# Minibinder substitutions against a Cohnella GreA/GreB C-terminal domain protein

A binder at this site has to cover nonpolar side chains that lie among charged groups and exposed loops, and any polar group it takes out of water needs a new partner. The target is a transcription elongation factor GreA/GreB C-terminal domain-containing protein from Cohnella, and the binder is a helical minibinder of 68 residues. All structures and binding effects here come from computation, and none is measured.

Target sequence: MSHSSEAAFREHLLEQLAYFDKETSELLRKAYPDLAKRDAIHELITGYCDHIQAYLDGDIIGETDVCVWIGSVVTIVDETDGSEERYKIVLPHEIDADLGYISFLSPLGSRLLLARRGDRIEVDSPAGSYGVLLFETVYG

Starting design: MSELERIKARIREVSRRILEIAPEDKEVRRFLLMVGDKMLGGVDEAVARKNLRAAEELLERVEREARR

Here is the predicted structure of the unmutated complex.
């Protein structure tokens, strides 16, 4: 990764930390009246932000295209039929079914967050549970 | 009930109907991965309306195909 690309990535991560610092309480309060679900989502956000901080501090060696971040474009293989699907992991206000922009809070997005290339992910959705293989992740 | 909550409730209703009609349809499965019940939290009204339109278009398609 070039120096300018890494700098842009680091700026995006800093923006995400600021977003979550400002917006998490309101997001949880408005979206999740069930306290158990609220706690689970809060833990997801906290773990993600801790991972961002570890990256920014140099405590982990993960690169932009090693794991799934908010902003990553992922290619998954649906183990039900072997098809490849592409999605971008986004914030809730950026969801777009036609473009394949899925929230990090969606059934698939929440399971993909911080997953690594090659991971097999079990997804639980209204249509049932099934596996996907994370084939590729690229930031941007 | 706010307008946003009314839109979310409509999306849930349409999603249930789509799943009932065509549970194995590939587009239905993709749609439910993106707009499942948990993820409707944290959206604003504009995003919810856009996704309601997508859900309604999908419902219309699956209903049309079920009549063929």
């Amino acid at each position: 990764m070039s120096h300018s690309s890494e700098a842009a990535f680091r700026e995006h991560l800093l923006e995400q930390l600021a977003y979550f610092d400002k917006e998490t309480s309101e997001l949880l309060r408005k979206a999740y009246p069930d306290l158990a679900k609220r706690d689970a989502i809060h833990e997801l956000i906290t773990g993600y932000c801790d991972h961002i901080q570890a990256y920014l501090d140099g405590d982990i060696i993960g690169e932009t295209d090693v794991c799934v971040w908010i902003g990553s474009v992922v290619t998954i293989v649906d183990e039900t039929d072997g098809s490849e699907e592409r999605y971008k992991i986004v914030l809730p206000h950026e969801i777009d079914a036609d473009l394949g922009y899925i929230s990090f809070l969606s059934p698939l997005g929440s399971r993909l967050l911080l997953a690594r290339r090659g991971d097999r992910i079990e997804v639980d959705s209204p249509a049932g549970s099934y596996g996907v293989l994370l084939f590729e992740t690229v930031y941007g | 009930m706010s307008e946003l909550e009314r839109i979310k409730a409509r999306i849930r209703e349409v999603s249930r109907r789509i799943l009932e009609i065509a549970p194995e349809d590939k587009e239905v499965r993709r749609f439910l991965l993106m707009v499942g019940d948990k993820m409707l939290g944290g959206v604003d009204e504009a995003v919810a309306r856009k996704n309601l339109r997508a859900a309604e278009e999908l419902l219309e398609r699956v209903e049309r195909e079920a009549r063929r």

Mutant 1. The K50I mutant, set against the starting design, is predicted to be a weaker binder. The substitution removes a positive charge from binder helix 3. Neither design can be placed reliably on the target, so contacts offer no explanation, and K50 stays.

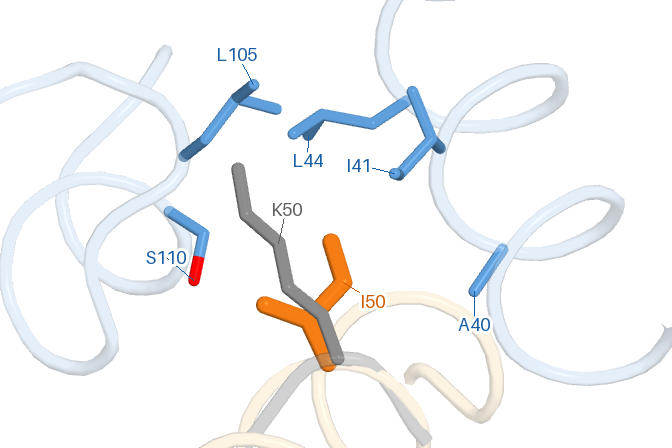
K50I near target I41, L44 and L105, with the old binder laid onto the new pose, the old side chain gray, the new one orange and target residues blue. Only one of the repeated predictions is pictured each time, with dashes for its possible hydrogen bonds; the text follows the consensus of the predictions, so the two can differ.

Mutant 2. Predicted affinity after M39G stands above that of the starting design. The binder now takes a defined position, with G39, in the loop between helices 2 and 3, grazing target I95, S103, L105 and S106. Glycine probably lets the loop lie close where methionine has no room. M39G is carried forward.

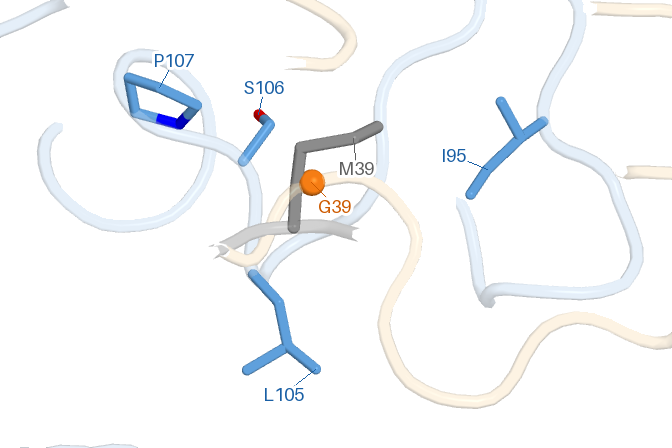
M39G with target I95, L105, S106 and P107.

Mutant 3. With M34E, predicted binding suffers greatly. In binder helix 2, M34 rests against target Y87, A97, G100 and I102, whereas the mutant has no dependable placement. A carboxylate is probably costly to bury in this largely nonpolar patch, and M34 stays.

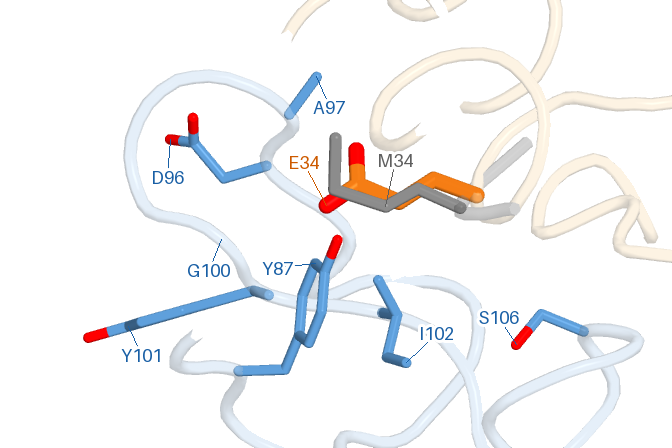
M34E with target Y87, A97, G100 and I102.

Mutant 4. The D37V mutant should, by prediction, bind far less tightly than the best design so far. Binder loop residue D37 only brushes target P107 and P126, yet valine leaves the binding mode unresolved. Such light contacts do not explain the loss, though aspartate may support a turn that branched valine disfavors. D37 is kept.

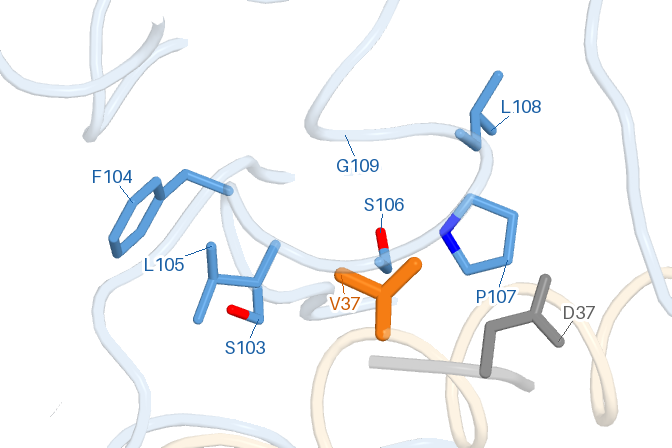
D37V laid onto the earlier design's pose, near target L105, S106, P107 and L108.

Mutant 5. L19K+G39S in the binder greatly weakens modelled binding. Beforehand, L19 in helix 1 meets target A127 and G39 skims the target around L105 and S106; afterwards no reliable complex emerges. A charge at a nonpolar contact, crowding at the loop, or both could be responsible. Neither substitution is kept.

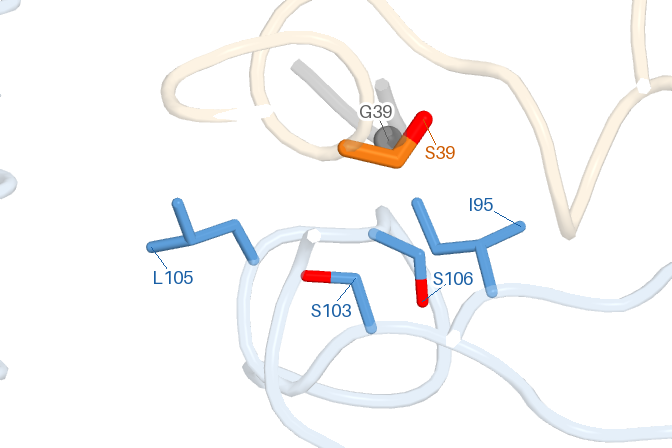
G39S with target I95, S103, L105 and S106.

Mutant 6. The L40Q mutant is a weaker predicted binder than the best design so far. Binder loop residue L40 lies against target I95, and with glutamine the placement becomes uncertain. An amide is plausibly a poorer partner for isoleucine, and L40 stays.

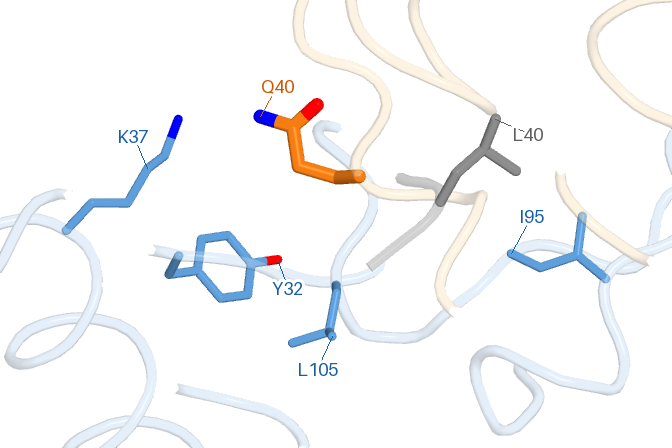
L40Q with target Y32, K37, I95 and L105.

Mutant 7. Computed affinity after L33R falls below that of the best design so far. L33 in binder helix 2 contacts target L108, V123 and Y130 and makes a backbone hydrogen bond with L108. Arginine still meets L108 and Y130, adding salt bridges to target D78 and E85 and a hydrogen bond to Y130. However, the backbone bond and the V123 contact go, and binder K38 leaves target I41. The new polar pairs apparently fail to repay the lost fit, and L33 stays.

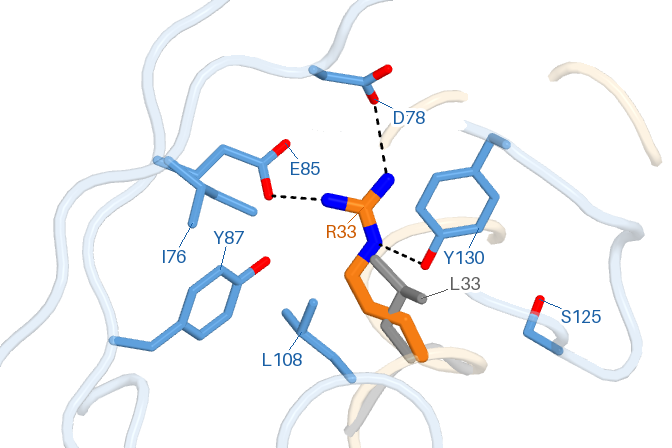
L33R with target D78, E85, L108 and Y130.

Mutant 8. With G36E+K38E, modelled binding suffers. In the binder loop, G36 lightly touches target P107 and P126, while K38 lies along target K37, I41 and L105. The mutant cannot be placed with confidence. Crowding near the prolines or repulsion from target K37 may contribute, but the two cannot be separated. Both substitutions are dropped.

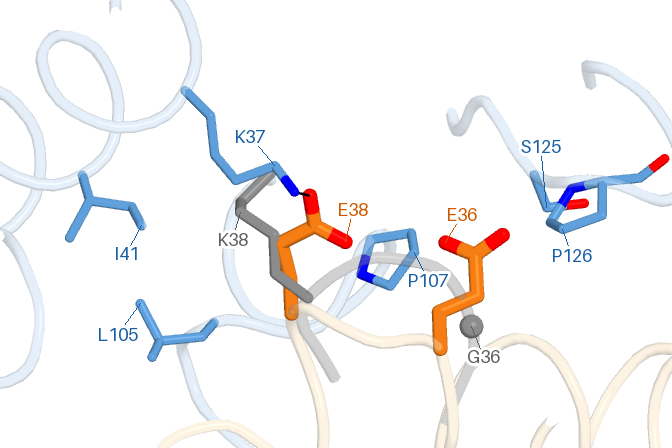
G36E+K38E with target K37, I41, L105, P107 and P126.

Mutant 9. The V43R mutant is expected to bind far less tightly than the best design so far. Binder loop residue V43 sits against target P92, and arginine leaves no clear binding mode. A long, charged side chain probably suits the proline ring less than a compact hydrocarbon does. V43 stays.

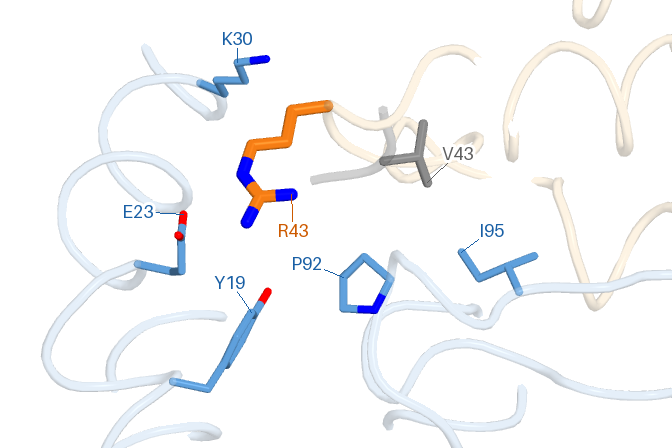
V43R laid onto the earlier design's pose, near target E23, K30, P92 and I95.

Mutant 10. K38T+G39F in the binder loop sharply weakens predicted binding. The contacts of K38 with target K37, I41 and L105, and the close approach of G39, give way to an uncertain placement. Methionine, serine and phenylalanine at position 39 all accompany poorer results than glycine, which suggests limited room, although only the methionine comparison is isolated. The pair is dropped.

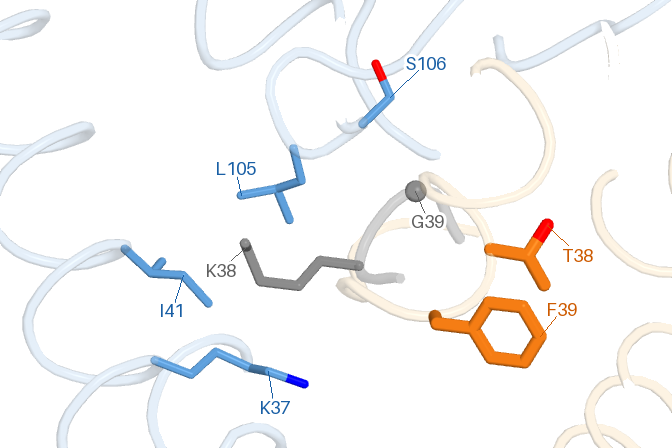
K38T+G39F laid onto the earlier design's pose, near target K37, I41, L105 and S106.

Mutant 11. The F31W+G41I mutant, set against the best design so far, is a stronger predicted binder. In binder helix 2, W31 contacts target A97 as F31 does. In the loop, G41 only grazes target L27, P92 and L105, whereas isoleucine settles against target L27, A31 and L105. Added nonpolar burial is a plausible cause, but neither substitution is tested alone. Both are carried forward.

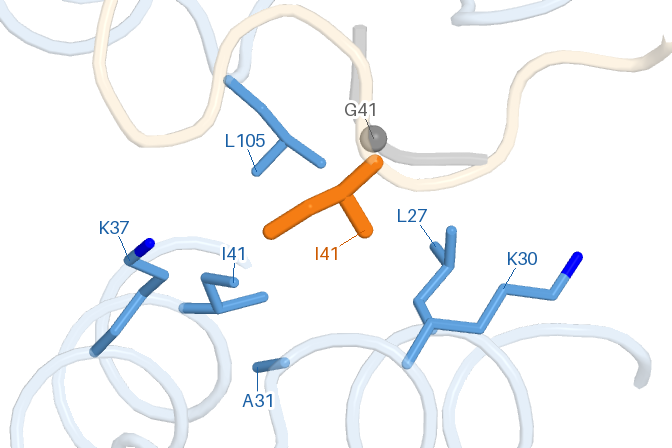
Binder G41I with target L27, A31, K37 and L105.

Mutant 12. Predicted affinity after M34E+K38S stands below that of the best design so far. Binder E34 keeps methionine's contacts with target Y87 and I102 and hydrogen bonds to Y87, but loses target A97, while binder R30 loses its own bond to Y87. Binder S38 keeps target K37, gives up target I41 and bonds to the backbone of target L105. Mutant 3 makes the glutamate the likelier cause. Neither substitution is kept.

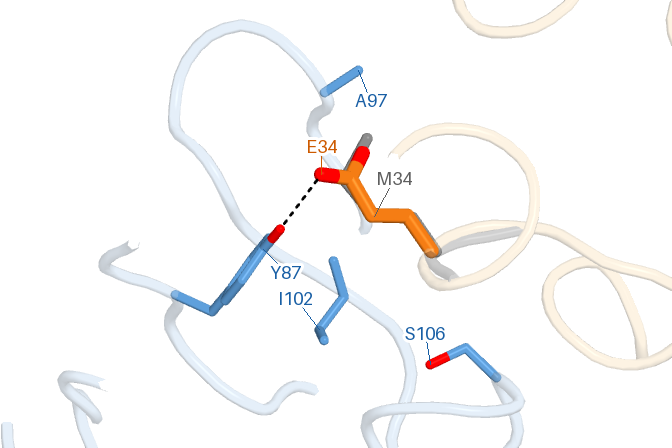
M34E with target Y87, A97, I102 and S106.

Mutant 13. With A54Y, predicted binding improves. Alanine in binder helix 3 scarcely reaches target A97 and D98, while tyrosine lies against both. The ring probably fills a gap at the edge of the interface, where its hydroxyl can stay hydrated. A54Y is carried forward.

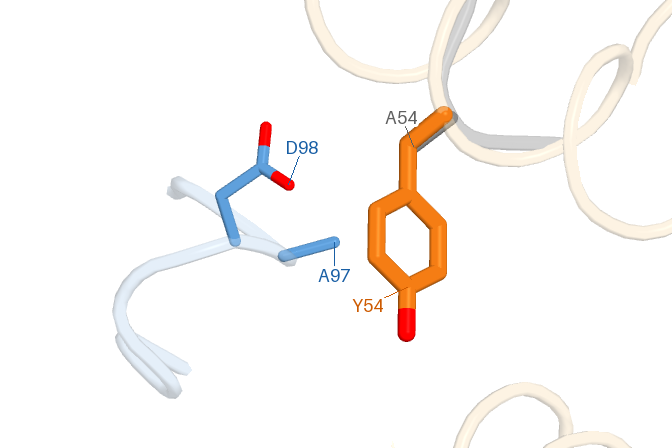
A54Y with target A97 and D98.

Mutant 14. The N51M mutant is expected to bind more tightly than the best design so far. N51 in binder helix 3 hydrogen bonds to the backbone of target I95 and A97. Methionine trades these bonds for nonpolar contact with I95, and binder W31 loses touch with A97. Covering isoleucine may be worth more than hydrogen bonds that merely replace those to water. N51M is carried forward.

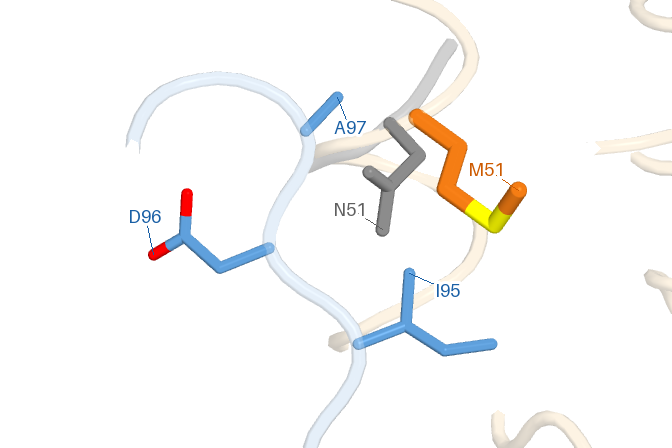
N51M with target I95, D96 and A97.

Mutant 15. M34E, made on this updated binder, weakens computed binding. Methionine touches target A97 and I102, but glutamate retains only I102, and binder Y54 loses target D98. This patch again appears to prefer an uncharged, nonpolar partner, and M34 stays.

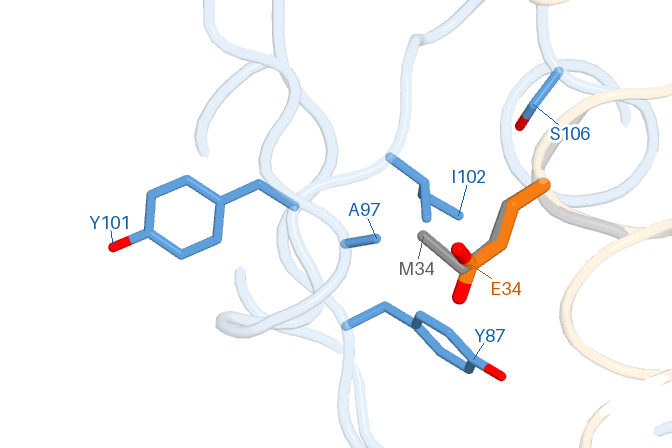
M34E with target Y87, A97, Y101 and I102.

Mutant 16. The K38S mutant is predicted to bind about as well as the best design so far. Lysine's contacts with target K37, I41 and L105 are replaced by a hydrogen bond to the L105 backbone, and binder I41 loses contact with target K37. Gain and loss seem to balance, which also points to M34E as the cost in mutant 12. K38 is kept.

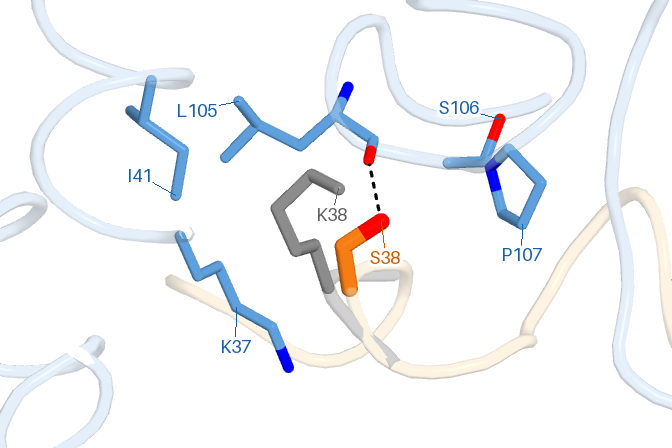
K38S with target K37, I41, L105 and S106.

Mutant 17. Modelled affinity after R29H stands roughly level with that of the best design so far. R29 in binder helix 2 touches and hydrogen bonds to target T80 and Y130. Histidine keeps both interactions with Y130 and exchanges T80 for target A127, while binder R30 gains a salt bridge to target E85. These changes appear to offset one another, and R29 stays.

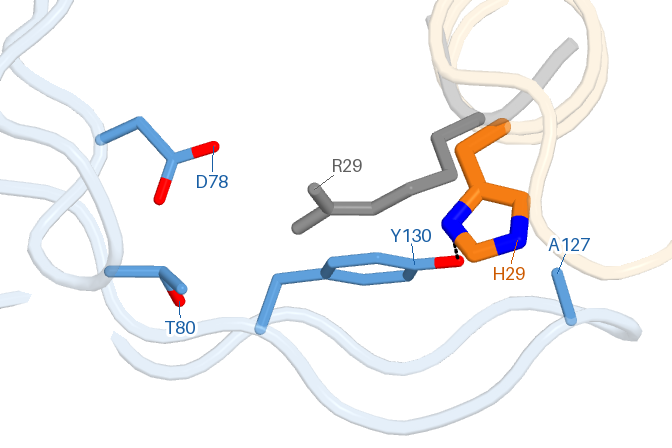
R29H with target D78, T80, A127 and Y130.

The best design overall is mutant 14, which carries F31W+M39G+G41I+N51M+A54Y. It is predicted to bind far better than the starting design, with a confidently modelled interface.

Final design: MSELERIKARIREVSRRILEIAPEDKEVRRWLLMVGDKGLIGVDEAVARKMLRYAEELLERVEREARR

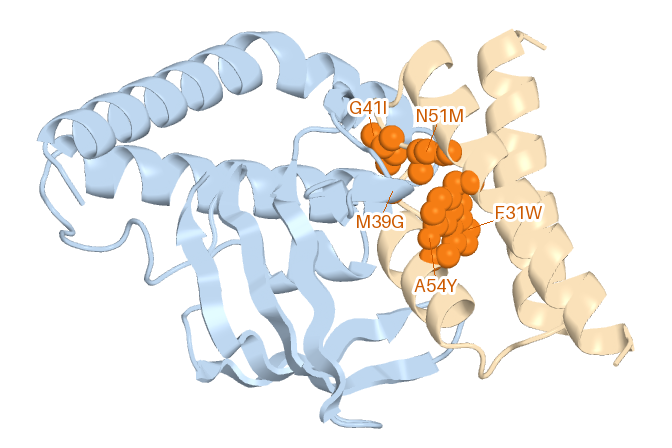
The final complex, with the target pale blue, the binder pale orange and side chains that differ from the start as orange spheres.

The predictions favor a binder that covers this target's nonpolar patches with nonpolar side chains. On helix 2, L33 meets target V123 and Y130, and M34 meets target A97 and I102. On helix 3, they favor methionine at 51 against target I95 and tyrosine at 54 against target A97 and D98. The connecting loop does best with glycine at 39, aspartate at 37 and aliphatic residues at 40 and 43. Isoleucine at 41, favored together with W31, covers target L27, A31 and L105.

Around these contacts, binder K26 and K50 form modelled salt bridges with target D81 and D96, while position 29 tolerates histidine and position 38 serine. The predictions disfavor charge at 33, 34 or 43, bulk at 39, valine at 37, glutamine at 40 and isoleucine at 50. They favor keeping a close nonpolar fit over trading it for extra salt bridges.